# Mutations in a minibinder against a PepSY-like protein

The target was a PepSY-like domain-containing protein from Phaeodactylibacter sp. Its site consisted mainly of strands and adjoining loops, with hydrophobic, basic and acidic patches.

Target sequence: MKILPLVTCFCLLSFWGTAGNGVIPQVVKDAFAQLYPDVDGVDVFWETDKEAVMATFKQHGQLSRAFFDKAGQWRETRIRLYYDQLPRLIRSFLEKQPHDADITFIGKVLRPDGSYIFRIESEFYEEVVIKLIDRQGLLLEEKRIPFTEGLEIY

Starting minibinder, 63 residues: QIDLSKLSGFSGKKRRALERAIEDVLDRSDSSAAIRFIESALDLLSKAGSDAVDEFIEIFRRL

Predicted starting complex, target first:
Amino acid sequence: MKILPLVTCFCLLSFWGTAGNGVIPQVVKDAFAQLYPDVDGVDVFWETDKEAVMATFKQHGQLSRAFFDKAGQWRETRIRLYYDQLPRLIRSFLEKQPHDADITFIGKVLRPDGSYIFRIESEFYEEVVIKLIDRQGLLLEEKRIPFTEGLEIY
Amino acid sequence: QIDLSKLSGFSGKKRRALERAIEDVLDRSDSSAAIRFIESALDLLSKAGSDAVDEFIEIFRRL
Repeated sequence: MKILPLVTCFCLLSFWGTAGNGVIPQVVKDAFAQLYPDVDGVDVFWETDKEAVMATFKQHGQLSRAFFDKAGQWRETRIRLYYDQLPRLIRSFLEKQPHDADITFIGKVLRPDGSYIFRIESEFYEEVVIKLIDRQGLLLEEKRIPFTEGLEIY
Repeated sequence: QIDLSKLSGFSGKKRRALERAIEDVLDRSDSSAAIRFIESALDLLSKAGSDAVDEFIEIFRRL
């Protein structure tokens, strides 16, 4: 009697079903570990979408989110700051803005070239408003992204 | 590790609210247990569908 073939097929199907196609690419995990060698891997919250991989973690008590492409290229790290942690020129920028928007994020953005800027996210009507500001308080870029556009990874 | 494409059935506003709530939990916590809880909750949400998203947002806000 030839019953063994069915068992073999079942095991192979189970193996294919356990292949982690949504798994964080190892090249990204390696890039993260090189950037942040003191962060324990179990303390990292990983997220992926079609084009990006994100690591959310803490460093020096500061919530941080590192962004990578799927080839392992680090693109930026956003470090959450509170109002009282901002340089005076950035606080002055905020005080001059209209106060009808709900600020939902304030932080520093570290870039691969060693530069950094500030990022302010707010919600106004049905949009997320993103302002990128240099260290001198000059507005570099303002983006408005409708909530209906989908994913909020900006 | 969470695949955001599994959440694509939610409105952009609900997804943003969910992401914000998760970030706030992670900001308040220093333990891998919070990460495991969030991962398990998001797995349950992906199976329950978009009608449950407000309940999960509220759960995270109260942690």

In the starting model, the binder's N-terminal loop made backbone hydrogen bonds with target W46 and T48, and its first two helices met around target F45. Helix 1 also faced the target's basic R65 and R80 and acidic E121 and E123.

Every structure and binding outcome described here was computed, not measured. Each mutant was made from and compared with the working design, the best sequence up to that point, and its mutations were carried forward only where stated.

## Q1M and E39D

Binder Q1 touched target I24 and hydrogen-bonded to its backbone, while E39 in binder helix 2 lay against target F45. The pair was predicted to be harmless. M1 lost the hydrogen bond but spread across target G20, V23, I24, W46 and T48, perhaps an even trade, and the shorter D39 still reached F45.

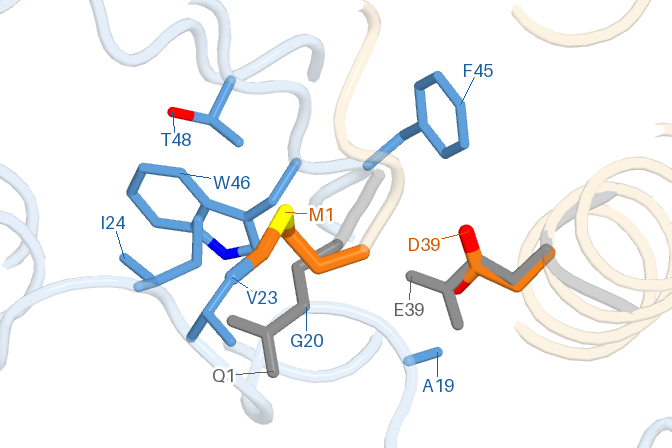
Q1M and E39D near target I24, F45 and W46, with the old binder overlaid on the new pose, old side chains gray, new ones orange and target residues blue. Each close-up shows one of several predicted models, with close polar atoms joined by dashes; the text follows the consensus of the predictions, so the two can differ.

## L26A

L26, in binder helix 1, rested against target F45 and T56. With alanine there, the modelled interaction became much weaker. A26 made only a backbone hydrogen bond to target K58, the binder shifted, and its I2 lost backbone pairing with the target strand. The leucine's bulk probably helped seat the whole binder.

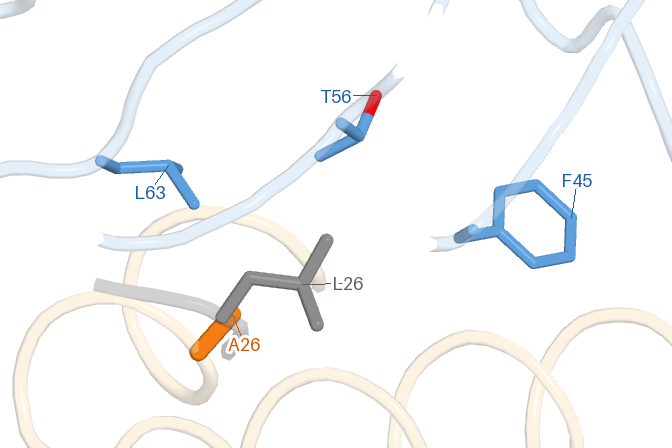
L26A beside target F45, T56 and L63.

## R15E

R15, in binder helix 1, hydrogen-bonded to the backbone of target G150. Reversing its charge left the ranking about the same. E15 touched target L151 and bonded to that backbone instead, suggesting that this loop could accommodate either charge.

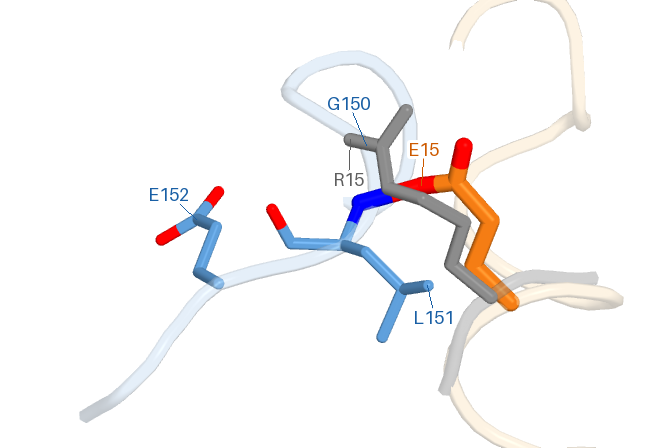
R15E with target G150, L151 and E152.

## R20E

Binder R20 leaned on target T104 from helix 1. The mutant ranked far lower and could not be placed reliably on the target. The T104 contact alone hardly explained this, but glutamate may have been repelled by the target's nearby E121 and E123.

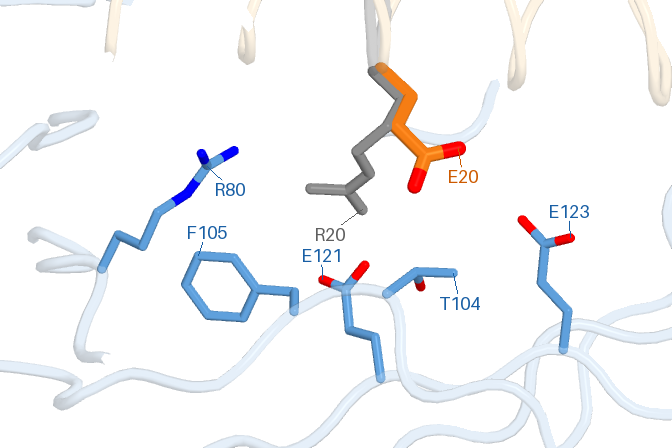
R20E overlaid on the earlier pose, near target T104, E121 and E123.

## E19A

E19, in binder helix 1, formed a salt bridge with target R65 but sat near the like-charged target E47. Alanine was predicted to be harmless. A19 touched target Y154, and losing an attraction together with a repulsion may have cancelled out.

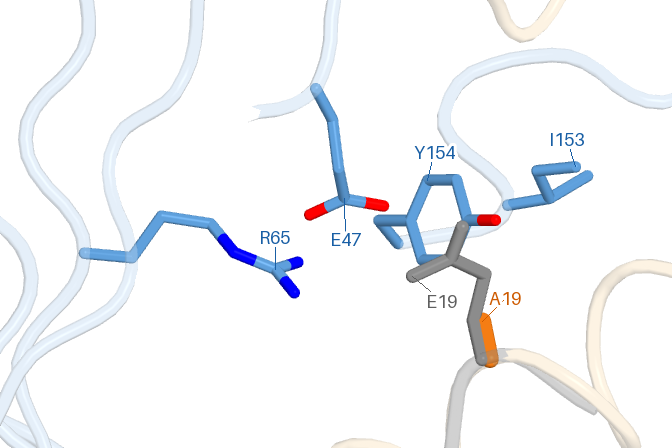
E19A among target E47, R65, I153 and Y154.

## L26P

Proline replaced the binder leucine that covered target F45 and T56. The mutation was predicted to be very harmful, and no dependable binding position emerged. Proline lacks leucine's reach and the amide hydrogen a helix needs, so both packing and helix shape probably suffered.

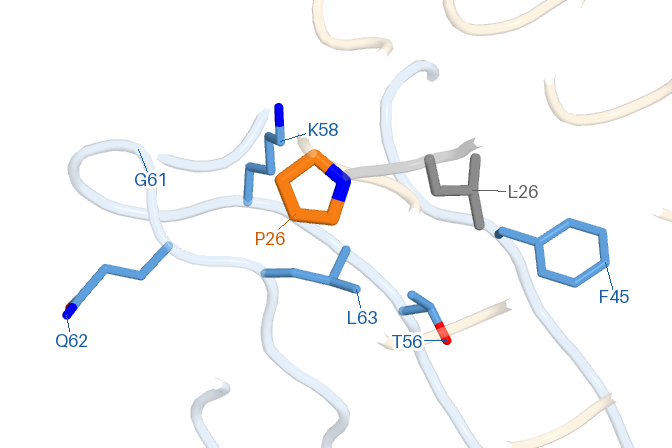
L26P superimposed on the earlier pose, with target F45, T56, K58 and L63.

## L26I

Binder L26, in contact with target F45 and T56, was exchanged for its isomer. The modelled interaction held steady. I26 kept both contacts and added target L63, suggesting that hydrophobic bulk mattered more than exact branching.

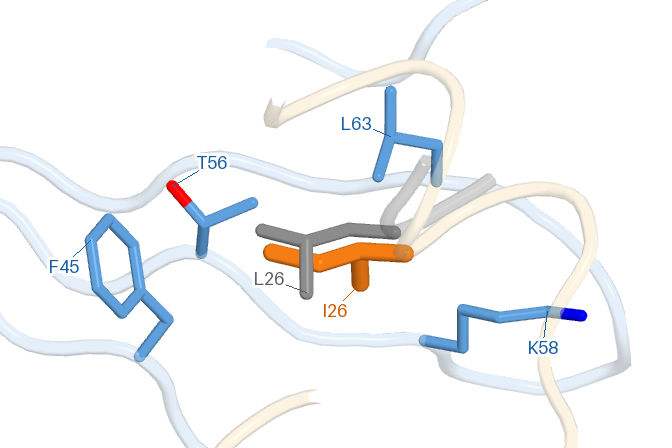
L26I next to target F45, T56, K58 and L63.

## S29Q

S29, in the loop after binder helix 1, made a backbone hydrogen bond to target K58. The mutant ranked level with the working design. Q29 retained the bond, as expected for a contact that did not use the binder's side chain.

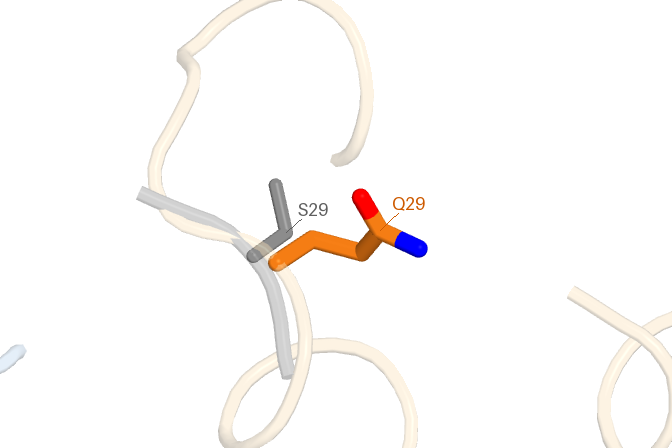
S29Q, with no target residue near enough to be drawn.

## R16I and I22N

In binder helix 1, R16 formed salt bridges with target E121 and E123, hydrogen-bonded to T104 and touched V128 and F147. Binder I22 lay against target F45. Together, the mutations greatly weakened the modelled interaction.

The pose moved, I16 touched only target F147 and I153, and N22 found no steady partner. Binder E19 also lost its salt bridge to target R65. Lost charge pairing, a polar amide replacing a hydrophobic neighbor of F45, or both could have been responsible.

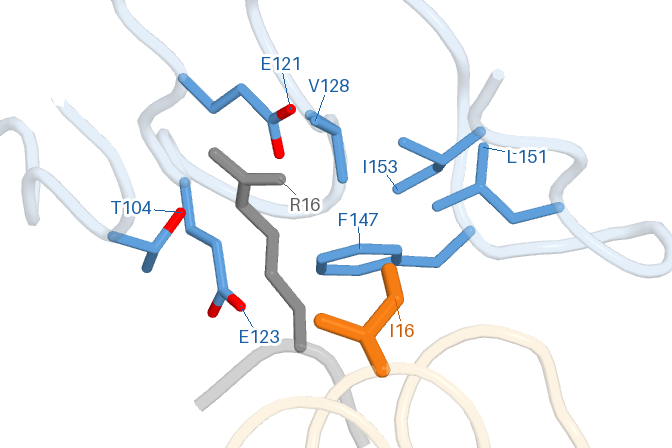
R16I with target T104, E121, E123, F147 and I153.

## L26D

Aspartate took the place of binder L26, the side chain resting on target F45 and T56. This mutant ranked far lower, and its placement was uncertain. Burying a short, charged side chain against an aromatic ring was probably costly, since it would have to shed water with little in return.

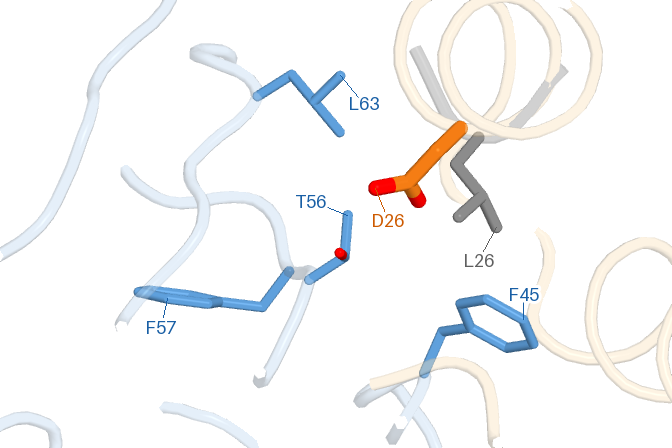
L26D laid over the earlier pose, beside target F45, T56 and L63.

## I2V and R28N

Binder I2 touched target F45 and paired through its backbone with W46 and T48, while R28 in binder helix 1 only grazed target K58. The ranking hardly moved. V2 and N28 reproduced those contacts, so the slightly smaller valine apparently sufficed, and position 28 had little contact to lose.

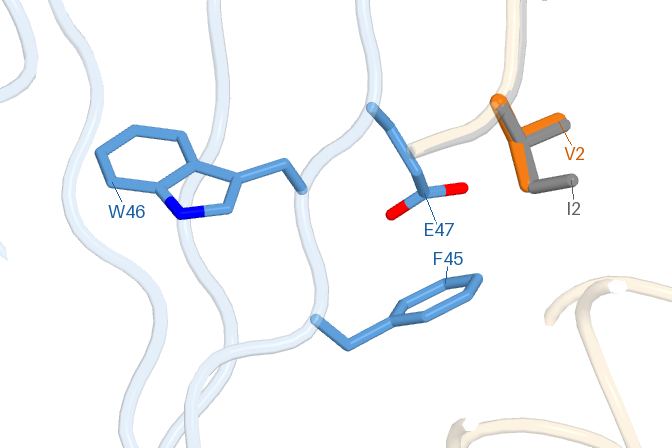
I2V alongside target F45, W46 and E47.

## S5H and L26S

S5, in the binder's N-terminal loop, scarcely reached target T48, whereas binder L26 sat against target F45 and T56. The combination was predicted to be strongly harmful and gave no reliable pose. The small, polar serine at position 26 was the likelier cause, given the earlier mutants there, although S5H was not tested alone.

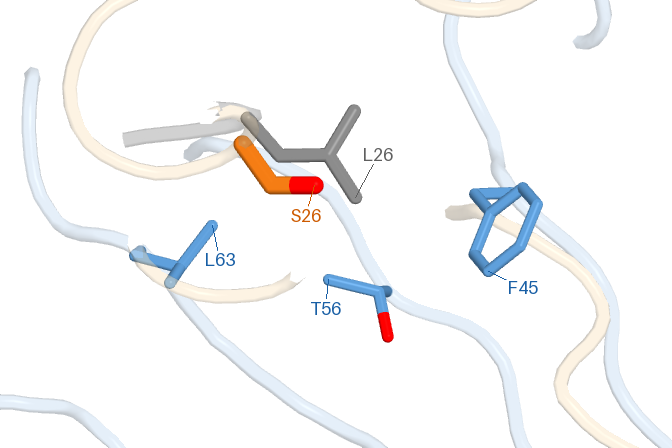
L26S overlaid on the earlier pose, with target F45, T56 and L63.

## E19Q and D27E

Binder E19 lay between an attraction to target R65 and a repulsion from target E47. Farther along helix 1, D27 formed a salt bridge with target R80, hydrogen-bonded to Y82, touched L63 and made a backbone hydrogen bond to K58. The mutant ranked higher and became the working design.

Neutral Q19 hydrogen-bonded to target E47, giving up the salt bridge. The longer E27 kept the aspartate's contacts and also packed against target R80 and Y82. Elsewhere, binder K13 lost its salt bridge to target E126. Relieved repulsion or a closer fit at position 27 may have helped, but neither mutation was isolated.

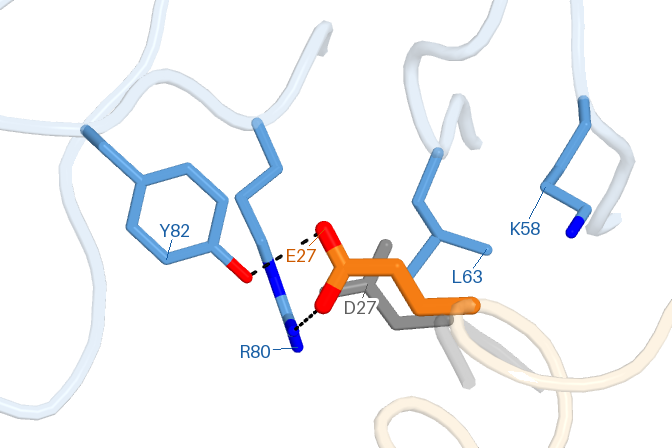
D27E among target K58, L63, R80 and Y82.

## I2F

Binder I2 lay on target F45, with its backbone bonded to W46 and T48. Phenylalanine strengthened the modelled interaction and joined E19Q and D27E in the working design. F2 had the same partners, while binder Q1 gained contact with target W46 and binder Q19 lost its bond to target E47. The larger aromatic side chain plausibly covered F45 more fully.

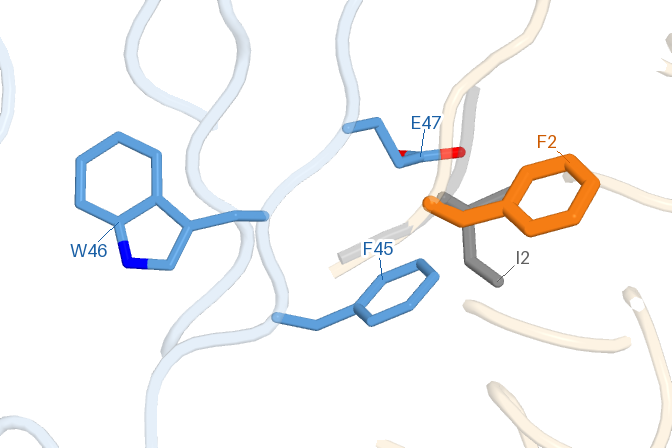
I2F alongside target F45, W46 and E47.

## R15Y and E27K

Binder R15 now only brushed target L151, while binder E27 engaged target K58, L63, R80 and Y82. This pair was predicted to be harmful. Y15 settled against L151, but K27 kept only the backbone bond to K58, and binder D24 also lost its salt bridge to R80. A positive charge facing this basic patch was the likely problem, though a contribution from R15Y could not be excluded.

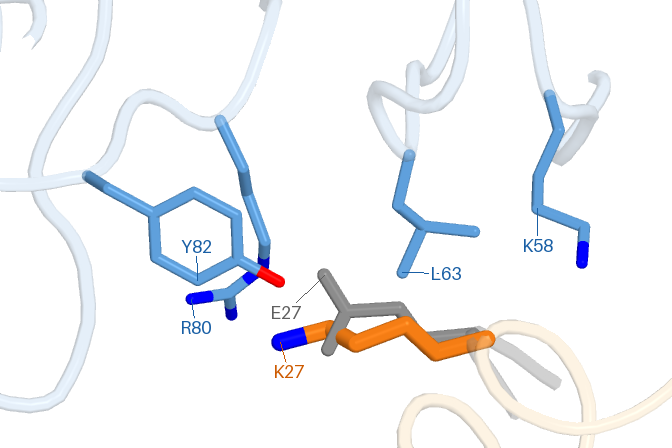
E27K among target K58, L63, R80 and Y82.

## E23Q

E23, in binder helix 1, formed salt bridges with target R65 and R80 and touched L63. Removing its charge left the modelled interaction essentially unchanged. Q23 still touched L63 and hydrogen-bonded to R80, so a neutral polar group seemed adequate, perhaps because binder D24 and E27 still supplied negative charge.

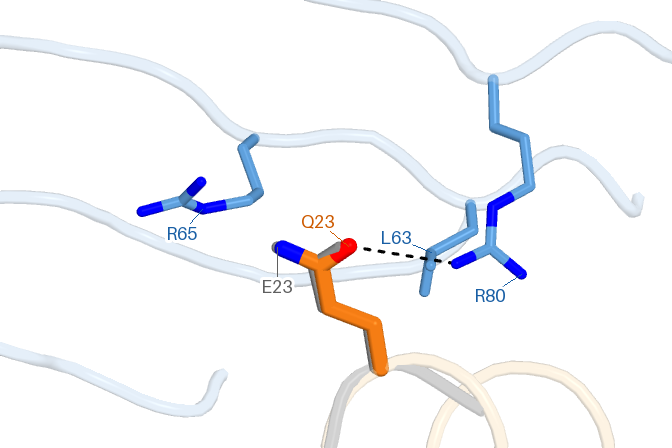
E23Q facing target L63, R65 and R80.

## R16S

Binder R16 paired with target E121 and E123, hydrogen-bonded to T104 and lay against V128 and L151. Serine was predicted to be harmless. S16 made only glancing contacts, while binder R20 switched its salt bridge from target E123 to E121. R20 may have provided enough positive charge for this acidic patch.

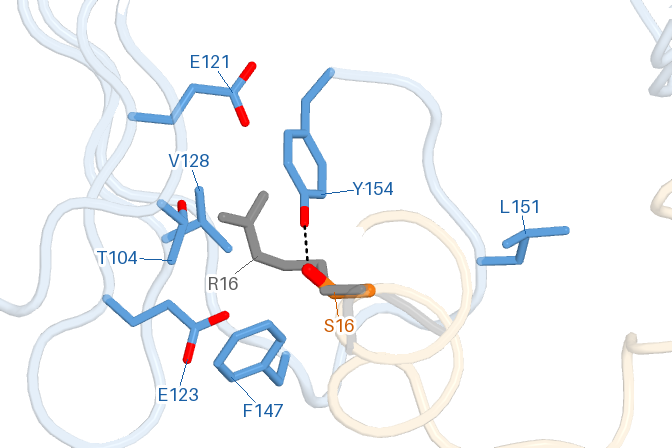
R16S near target T104, E121, E123, F147 and Y154.

## F2A

Binder F2 contacted target F45 and paired through its backbone with W46 and T48. The alanine mutant ranked lower. A2 kept the backbone bonds and still touched F45, so the loss probably reflected a smaller buried hydrophobic surface.

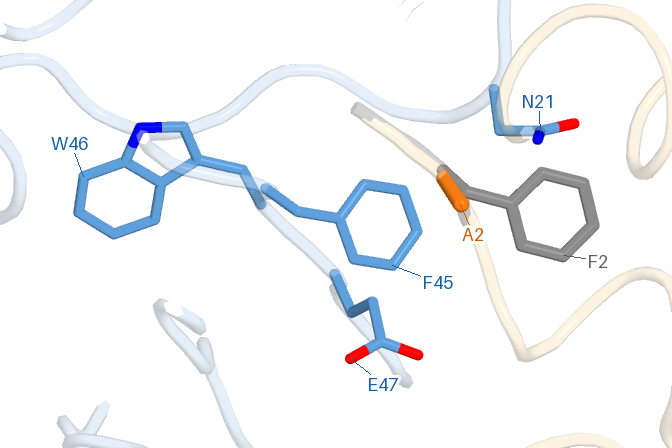
F2A alongside target N21, F45, W46 and E47.

## R16Y

Tyrosine replaced binder R16, the partner of target E121, E123, T104, V128 and L151. The ranking stayed about the same. Y16 hydrogen-bonded to target T104 and E121 and lay against a surface including V128, F147 and I153, possibly offsetting the lost salt bridges. Tolerance of both serine and tyrosine cast suspicion on I22N in the earlier double mutant, although that mutant had a different background and R16I was never tested alone.

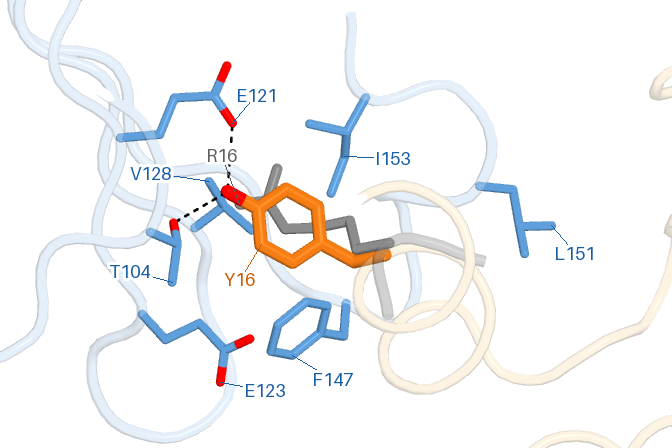
R16Y with target T104, E121, E123, V128, F147 and I153.

## The final design: I2F, E19Q and D27E

The best design carried I2F, E19Q and D27E. It ranked far higher than the starting design, and its interface was predicted with confidence. In this model, binder Q19 hydrogen-bonded to target R65.

Final sequence: QFDLSKLSGFSGKKRRALQRAIEDVLERSDSSAAIRFIESALDLLSKAGSDAVDEFIEIFRRL

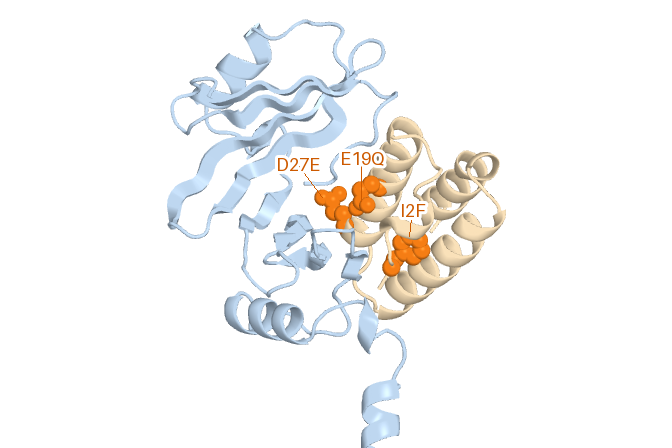
The whole final complex, with the target pale blue, the binder pale orange and the side chains changed by I2F, E19Q and D27E as orange spheres.

## What the target wanted from a binder

The predictions favored hydrophobic cover for target F45, supplied by binder positions 2, 22, 26, 35 and 38. Position 26 was the clearest requirement: leucine or isoleucine served, whereas mutants with alanine, proline, aspartate or serine ranked far lower. Position 2 did best with phenylalanine, its backbone paired with target W46 and T48.

The target's basic patch around R80 appeared to favor an acidic side chain at binder position 27, with glutamate there and glutamine at 19 the best combination tried. Arginine at binder position 20 suited the acidic patch at target E121 and E123. Binder positions 15, 16, 23 and 29 were more permissive, even where a salt bridge was lost.

The predictions argued against small, polar or helix-breaking residues at binder position 26, negative charge at 20 and trimming position 2 to alanine. Less certainly, because the evidence came from double mutants, they also disfavored positive charge at 27 and a polar residue at 22.